# A nanobody against the repressor AseR

A tryptophan on one helix of AseR, a bacterial helix-turn-helix transcriptional repressor, was the landmark of this binding site. The structures and changes in binding described here came from computation, and none was measured.

Target sequence: MAHITFTETVTIHQALSDPLRILIMRLLMERELCVCELVRALEEPQYKVSRHLAVLKNAGLVRDWREGTWMHYELAPTLPETWMAALRALMAVWDTQTEIQATLWRLHQRADRKPGEAVGCCKE

Starting nanobody: QVQLQESGGGLVQAGGSLRLSCAVSGITVSDISSYWYRQAPGKQRELVAIILLNGGTQYADSAKGRFTISRDNTKNTVYLQMDNLKPEDTAVYYCNAGNLNGEYWGQGTQVTVSS

In silico complex, binder last:
């Protein structure tokens, strides 16, 4: 099992002490998302979402990767299972909040996609 | 690879019930969030129900109290139980699931509710 130091534990808690970062984390617990999907669901400007994603990445909670010009984000695969279990427990608490529920609904409301059509990350 | 196959649609009188099924292959249903959408002719497709990874459910206002989404891990299948059906529920119903590689859609099943 990978060791996370006490200082790293504090950094993770600090990264989660923000409403927007909790919403981002909750969305990424559903699946990998590109930045435009996050911006759409959160209803926040991209520069602000990107800044908060950087905080989460520096805390070791998420990782990024590039597909062409678009950035994708996912939960860091290096997170210990003990932290994944803690995040799943927090998710149950977060899901009682109307703001979380509304943001999840917006993530999945996609009137512009057709059944059976291949989809890219951030379609025009 | 990942395939979704809907069934259970048909013609039903108002006030009746139907259960739609979405058989999933190529991925375990407990590893994805699953969704039901519907599209009536000339209308935009709308999200009807969600079942999240943790089993939590959400519904469109038009479906609350009448529709229930569920999954059966032993059959690798997602269901939409539709009770007290109304003519405005008439649409093609699609199951959808998403993962890291994008989204997967079924071909749809027609539900027609006559008055």
């Amino acid at each position: 099992m990978a060791h996370i130091t006490f200082t790293e534990t504090v950094t993770i808690h600090q990264a989660l002490s923000d409403p927007l970062r909790i919403l981002i984390m909750r969305l990424l617990m559903e699946r990998e998302l590109c930045v435009c999907e996050l911006v759409r669901a959160l209803e926040e400007p991209q520069y602000k979402v990107s800044r908060h994603l950087a905080v989460l990445k520096n805390a070791g909670l998420v990782r990024d990767w590039r597909e062409g010009t678009w950035m994708h984000y996912e939960l860091a695969p290096t997170l210990p299972e003990t932290w994944m279990a803690a995040l799943r427990a927090l998710m149950a608490v977060w899901d009682t909040q109307t703001e979380i529920q509304a943001t999840l609904w917006r993530l999945h409301q996609r009137a512009d996609r057709k059944p059976g059509e291949a989809v890219g990350c951030c379609k025009e | 690879q990942v395939q979704l196959q809907e069934s259970g649609g048909g013609l039903v009188q108002a006030g009746g019930s139907l259960r739609l099924s979405c058989a999933v292959s190529g991925i375990t249903v407990s590893d994805i969030s699953s969704y039901w959408y519907r599209q009536a002719p000339g209308k935009q497709r709308e999200l009807v129900a969600i079942i999240l990874l943790n089993g939590g459910t959400q519904y469109a206002d038009s479906a609350k109290g009448r529709f229930t989404i569920s999954r059966d891990n032993t059959k690798n299948t997602v269901y939409l139980q539709m009770d007290n059906l109304k003519p405005e529920d008439t649409a093609v119903y699609y199951c959808n699931a998403g993962n890291l590689n994008g989204e997967y859609w079924g071909q749809g099943t027609q539900v027609t509710v006559s008055s």

Numbering runs sequentially along each chain, without an antibody scheme. Target residues are marked as such, and all others belong to the nanobody.

At the start, Leu47, Ile50, Gln58 and Ala60 surrounded that tryptophan, target Trp105, while Tyr35 and Tyr37 hydrogen-bonded to target His108. Each trial was built on and compared with the best design so far, the baseline.

## Trial 1

The mutation p.Asp31Leu replaced a CDR1 aspartate that had no stable contact with AseR. Predicted affinity was essentially unchanged. Leucine found no partner either, which probably explains the indifference, and the starting design remained the baseline.

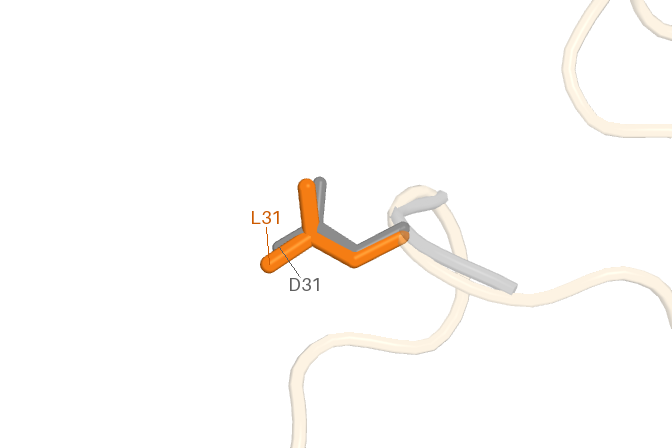
The site of p.Asp31Leu, with the old side chain gray and the new one orange; target residues, blue in these close-ups, are too distant to appear. The close-ups each come from a single predicted structure, whose polar contacts are dashed; a bond that most other predictions lack is treated as absent in the text.

## Trial 2

In p.Asp31Leu/p.Gly98Ser/p.Gly102Arg, the same CDR1 mutation joined two in CDR3. Gly98 had grazed target Arg31, while Asp31 and Gly102 had no lasting contacts. The modelled interface improved, and this became the baseline.

Ser98 packed against target Glu30 and hydrogen-bonded to its side chain and backbone, whereas Leu31 and Arg102 made only glancing contacts. Asn99 and Leu100 engaged target Arg88, Tyr37 gained a bond to target His108, and Glu103 lost its salt bridge to target Arg113. A small hydroxyl plausibly anchored the loop beside the carboxylate, though serine was not tested alone.

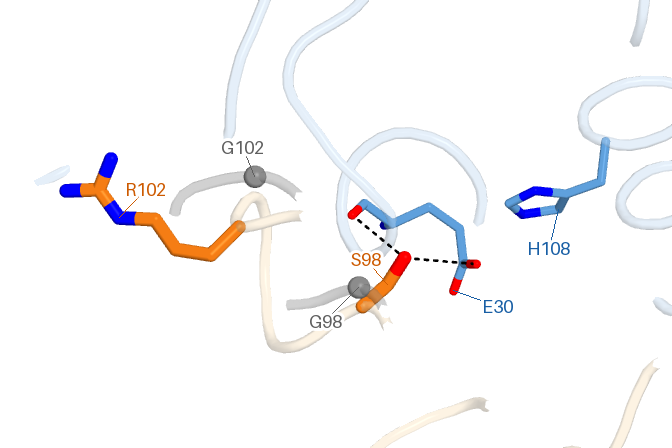
p.Gly98Ser and p.Gly102Arg with target Glu30 and His108, the old binder laid onto the new pose.

## Trial 3

Next came p.Ser33Leu/p.Ser98Thr/p.Glu103Gly. Ser33 in CDR1 had hydrogen-bonded to target Arg26; in CDR3, Ser98 had bonded to target Glu30 and Glu103 now formed a salt bridge with target Arg31. The variant was predicted to bind more weakly and was dropped.

Leu33 reached target Met91 and Thr98 still lay against target Glu30, but all those polar links vanished, as did Leu100's backbone bond to target Met29. Their combined loss may have outweighed the new packing.

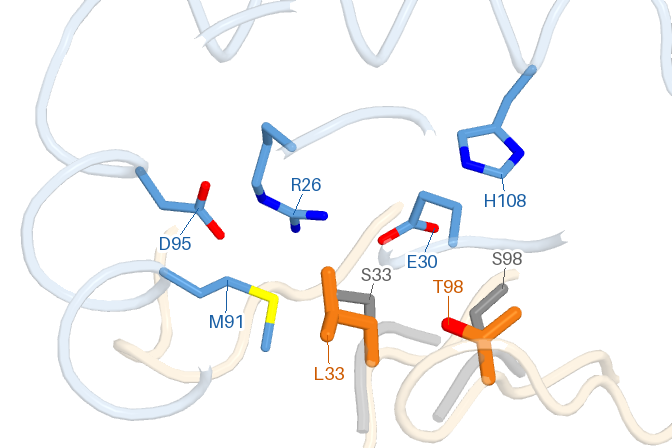
p.Ser33Leu and p.Ser98Thr among target Arg26, Glu30 and Met91.

## Trial 4

On its own, p.Glu103Trp removed the CDR3 carboxylate paired with target Arg31. Predicted affinity held level, so the baseline stood. The indole lay against target Arg31 and Pro115, and its broad surface perhaps made up for the salt bridge.

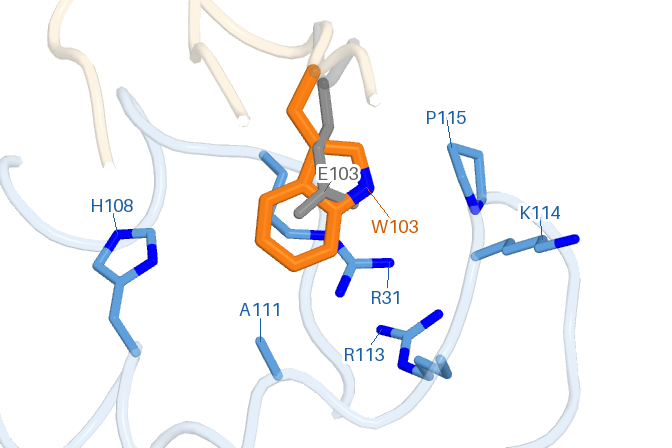
p.Glu103Trp beside target Arg31 and Pro115.

## Trial 5

The combination p.Tyr35Phe/p.Ile50Asn/p.Arg102Gln touched every CDR. Tyr35 had hydrogen-bonded to target Glu30 and His108, Ile50 had rested on target Trp105, and Arg102 had brushed target Glu30 and Arg31. The modelled interface deteriorated, and the mutations were discarded.

Phe35 kept the packing on target His108 but had no hydroxyl for either bond, Asn50 set a polar amide against the indole, and Gln102 stayed marginal. Either of the first two could account for the decline.

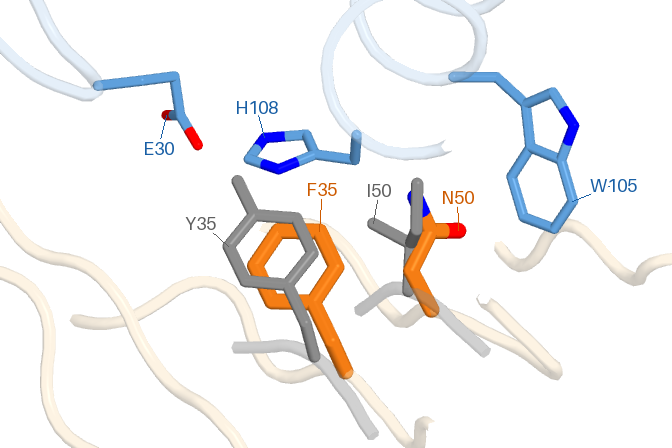
p.Tyr35Phe and p.Ile50Asn with target Glu30, Trp105 and His108.

## Trial 6

With p.Leu53Ile/p.Leu100Ile/p.Asn101Gln, three residues gave way to close relatives. Leu53 in CDR2 had touched target Met91. In CDR3, Leu100 had packed against target Met29, Leu75, Met84 and Arg88, and Asn101 against target Arg31 and Leu75; both had backbone bonds to target Met29. Predicted affinity hardly moved, and the baseline was kept.

The isoleucines preserved most of the hydrophobic packing, but Gln101 disengaged and both backbone bonds disappeared. The contacts do not explain why this cost so little.

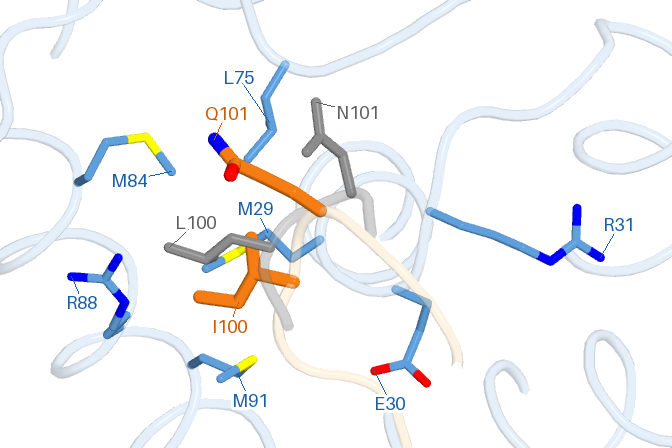
p.Leu100Ile and p.Asn101Gln near target Met29, Leu75 and Met84.

## Trial 7

The single mutation p.Gly56Phe added a ring at a CDR2 position with no persistent contact. This design was predicted to bind more tightly and became the baseline.

Phe56 packed on target Gln101, while Gln58 gave up its packing and hydrogen bond there. Covering the glutamine with a flat aromatic face was apparently worth more than the contacts it replaced.

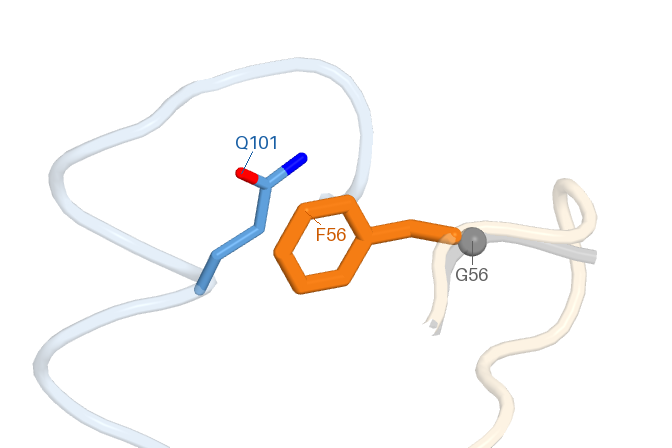
p.Gly56Phe against target Gln101.

## Trial 8

Also in CDR2, p.Tyr59Asn shortened a residue that only skimmed target Trp105. The modelled interface was no better or worse, and tyrosine stayed. Asparagine made the same faint contact, suggesting that the ring contributed little here.

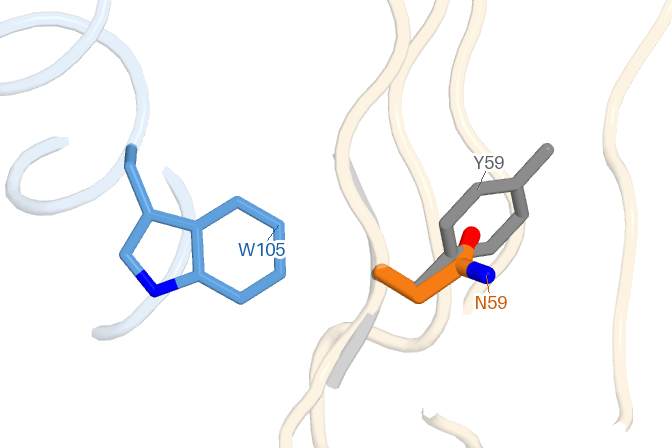
p.Tyr59Asn near target Trp105.

## Trial 9

In p.Leu52Val/p.Phe56Gly/p.Ser98Arg, two CDR2 side chains shrank and one in CDR3 grew. Leu52 had packed on target Asp95 and Leu104, Phe56 on target Gln101, and Ser98 had bonded to target Glu30. Predicted affinity was far lower, and the variant was abandoned.

No reliable binding arrangement emerged, so new contacts could not be read. Reduced CDR2 packing and crowding by arginine were both possible causes.

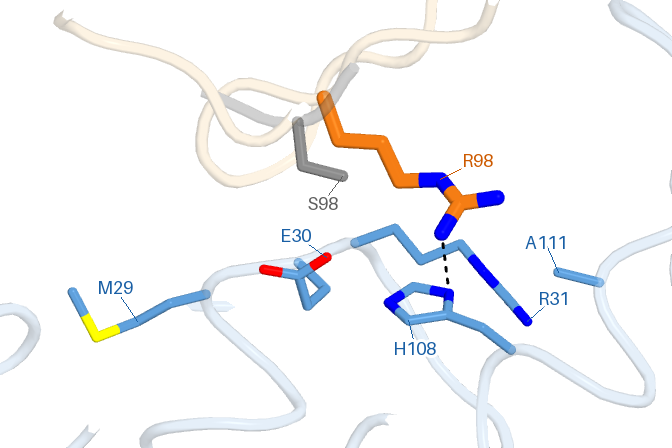
p.Ser98Arg with target Glu30, Arg31 and His108.

## Trial 10

The mutation p.Ser98Tyr put a large aromatic in place of the CDR3 serine bonded to target Glu30. The modelled interface deteriorated, so serine was retained.

Tyr98 touched target Glu30, Arg31 and His108 without hydrogen-bonding to them. Asn101 came off target Leu75 and Glu103 lost its salt bridge, as though the ring had pushed the loop aside.

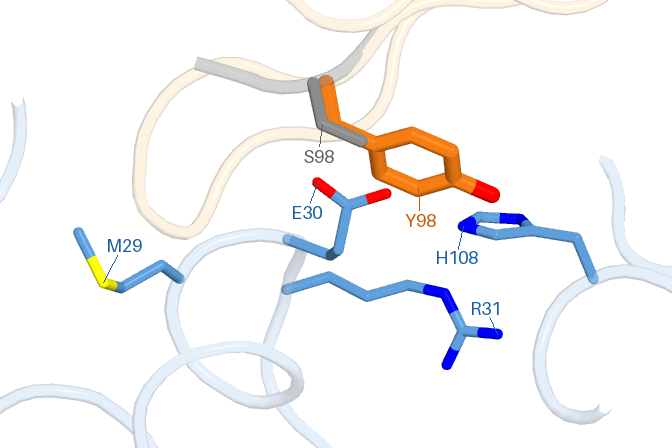
p.Ser98Tyr among target Glu30, Arg31 and His108.

## Trial 11

The set p.Ser33Leu/p.Ser98Gly/p.Leu100Ile altered the CDR1 serine bonded to target Arg26, the CDR3 serine bonded to target Glu30, and the leucine lying on target Met29, Met84 and Arg88. It was predicted to bind much more weakly and went no further.

Leu33 again met target Met91, Gly98 scarcely reached target Glu30, and Ile100 remained well packed. Asn101 lost its backbone bond to target Met29. Since Ile100 had been tolerated in trial 6, the serine replacements were likelier causes, though neither was isolated.

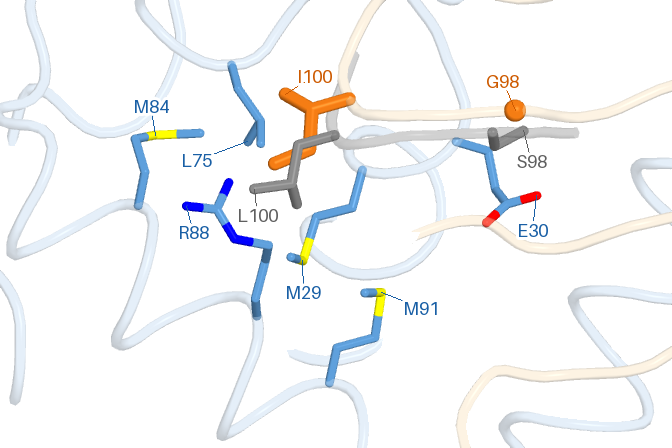
p.Leu100Ile and p.Ser98Gly with target Met29, Glu30, Met84 and Arg88.

## Trial 12

In CDR3, p.Asn101Gly removed the side chain from a residue that packed on target Leu75 and bonded through its backbone to target Met29. Predicted affinity was higher, making this the new baseline.

Gly101 kept the backbone bond, Leu100 let go of target Met29, and Ser33 switched from target Arg26 to Glu30. The contacts alone do not explain the gain; glycine may have let the loop turn with less strain.

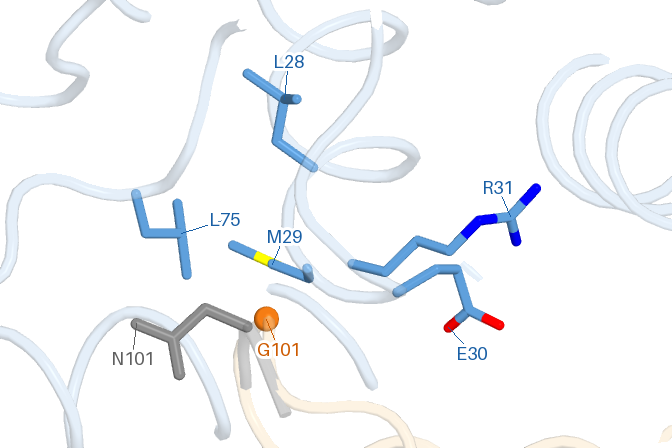
p.Asn101Gly beside target Met29 and Leu75.

## Trial 13

The CDR2 mutation p.Asn54His replaced an amide that lay against target Asp95 and hydrogen-bonded to its backbone. Predicted affinity stayed about the same, as did the baseline. Histidine made no consistent contact, so the asparagine's bond was probably worth little.

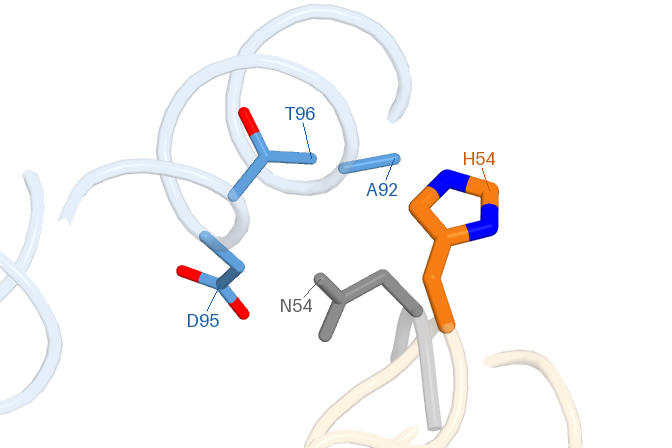
p.Asn54His near target Ala92, Asp95 and Thr96.

## Trial 14

By now Leu31 in CDR1 packed on target Arg88 and bonded to it through its own backbone, and p.Leu31Arg introduced a positive charge there. The modelled interface was comparable, and leucine was kept.

Arg31 preserved both interactions despite the like charge nearby. The backbone bond needed no particular side chain, and arginine's aliphatic stem presumably stood in for leucine.

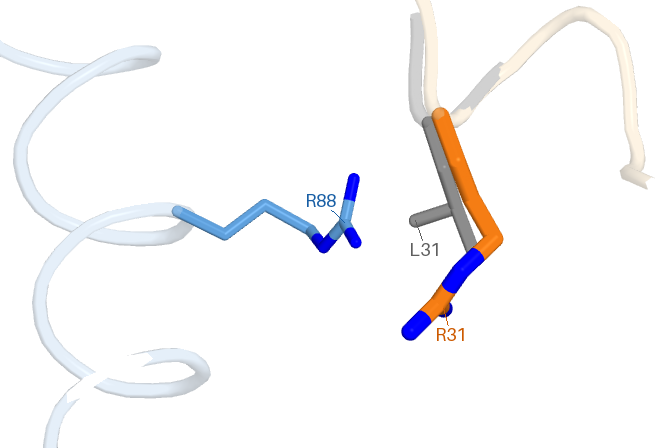
p.Leu31Arg alongside target Arg88.

## Trial 15

With p.Ser98Pro, CDR3 lost a hydroxyl at the residue that packed on target Glu30 and bonded to its backbone. The variant was predicted to bind about as tightly and was not adopted.

Pro98 kept the packing without the bond, and Leu52 gained contact with target Gln101. Compact fit may therefore have mattered more here than hydrogen bonding.

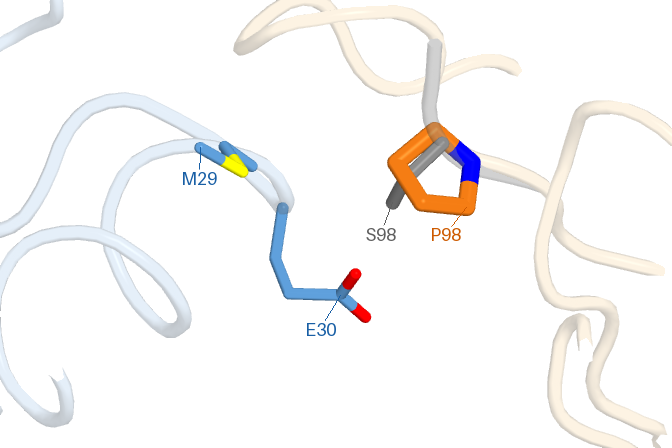
p.Ser98Pro next to target Met29 and Glu30.

## Trial 16

The mutation p.Leu100Tyr enlarged the CDR3 residue resting on target Met84 and Arg88. Predicted affinity was lower, and the baseline kept its leucine.

Tyr100 contacted target Leu75, Met84 and Leu87 but left target Arg88, while Ser33 swung back from target Glu30 to Arg26. This largely hydrophobic patch seemed to suit a branched aliphatic better than a long, polar-tipped ring.

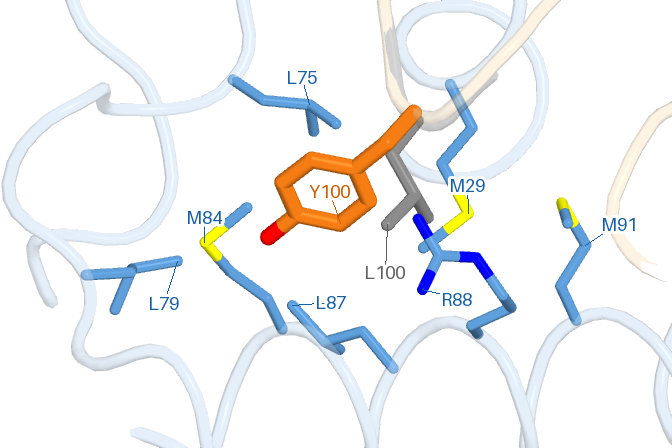
p.Leu100Tyr among target Leu75, Met84, Leu87 and Arg88.

## Trial 17

In p.Arg102Ser, a CDR3 arginine that merely brushed target Glu30 was shortened. The modelled interface showed no clear change, leaving the baseline intact. Serine made the same light contact, so the charge was probably dispensable, which pointed further toward Ser98 as the useful mutation of trial 2.

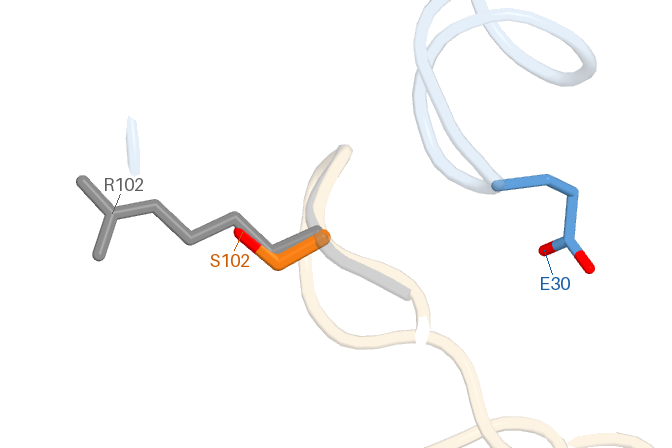
p.Arg102Ser near target Glu30.

## Trial 18

The trio p.Leu31Phe/p.Tyr35Leu/p.Gly101Asp changed CDR1's contacts with target Arg88 (Leu31) and with target Glu30 and His108 (Tyr35), along with the CDR3 glycine bonded to target Met29. It was predicted to bind more weakly and was set aside.

Phe31 disengaged, Leu35 kept only packing on target His108, and Asp101 lost the backbone bond and grazed target Glu32, a like charge. New contacts from Ile50, Gln58 and Asn99 apparently did not compensate, and the decline could not be assigned to one mutation.

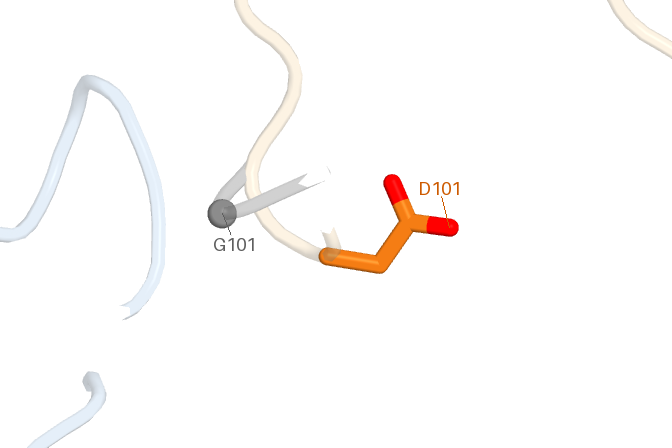
p.Gly101Asp, with the old binder laid onto the new pose and no target residue near enough to draw.

## Trial 19

In p.Ile27Tyr/p.Asn96Gln/p.Gly101Ala, each residue grew. Ile27 in CDR1 had grazed target Arg88; in CDR3, Asn96 had grazed target His108 and Gly101 had bonded to target Met29. The modelled interface deteriorated, and the baseline was unchanged.

Tyr27 hydrogen-bonded to target Arg88 as Leu31 lost its packing there, and Gln96 remained peripheral. Ala101 kept the backbone bond and touched target Leu75, while Ser33 returned from target Glu30 to Arg26. Competition for the arginine or lost loop flexibility might have been responsible.

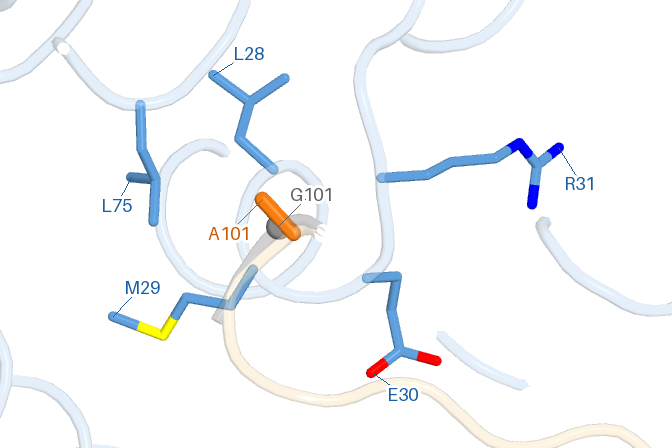
p.Gly101Ala with target Met29 and Leu75.

## What the predictions favor for AseR

The best design was that of trial 12, carrying p.Asp31Leu/p.Gly56Phe/p.Gly98Ser/p.Asn101Gly/p.Gly102Arg. Its interface was modelled with confidence, and it was predicted to bind far more tightly than the starting nanobody.

Final sequence: QVQLQESGGGLVQAGGSLRLSCAVSGITVSLISSYWYRQAPGKQRELVAIILLNGFTQYADSAKGRFTISRDNTKNTVYLQMDNLKPEDTAVYYCNASNLGREYWGQGTQVTVSS

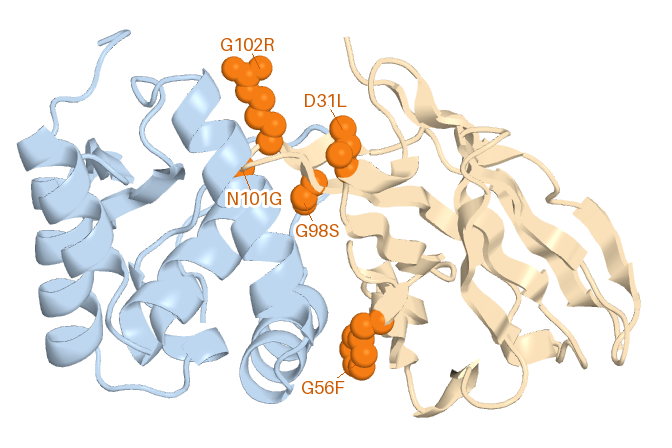
The final complex, with the target pale blue, the binder pale orange and side chains that differ from the start as orange spheres.

The predictions favored mostly nonpolar cover along the target's helices: Leu47 and Ile50 on target Trp105, Leu52 on target Leu104, Leu53 on target Met91, and an aromatic at position 56 on target Gln101. Polar groups served target Glu30 and His108, through Ser33, Tyr35 and Tyr37. Every variant that replaced Ser33 or Tyr35 had lower predicted affinity, although each carried other mutations too.

In CDR3, the models preferred a compact serine or proline at 98 against target Glu30, a branched aliphatic at 100 on target Met84, and glycine at 101 with its backbone bonded to target Met29. Positions 31, 54, 59, 102 and 103 each tolerated a quite different side chain. The clearest thing to avoid was bulk at 98 or 100, where tyrosine touched more target residues and still lowered predicted affinity.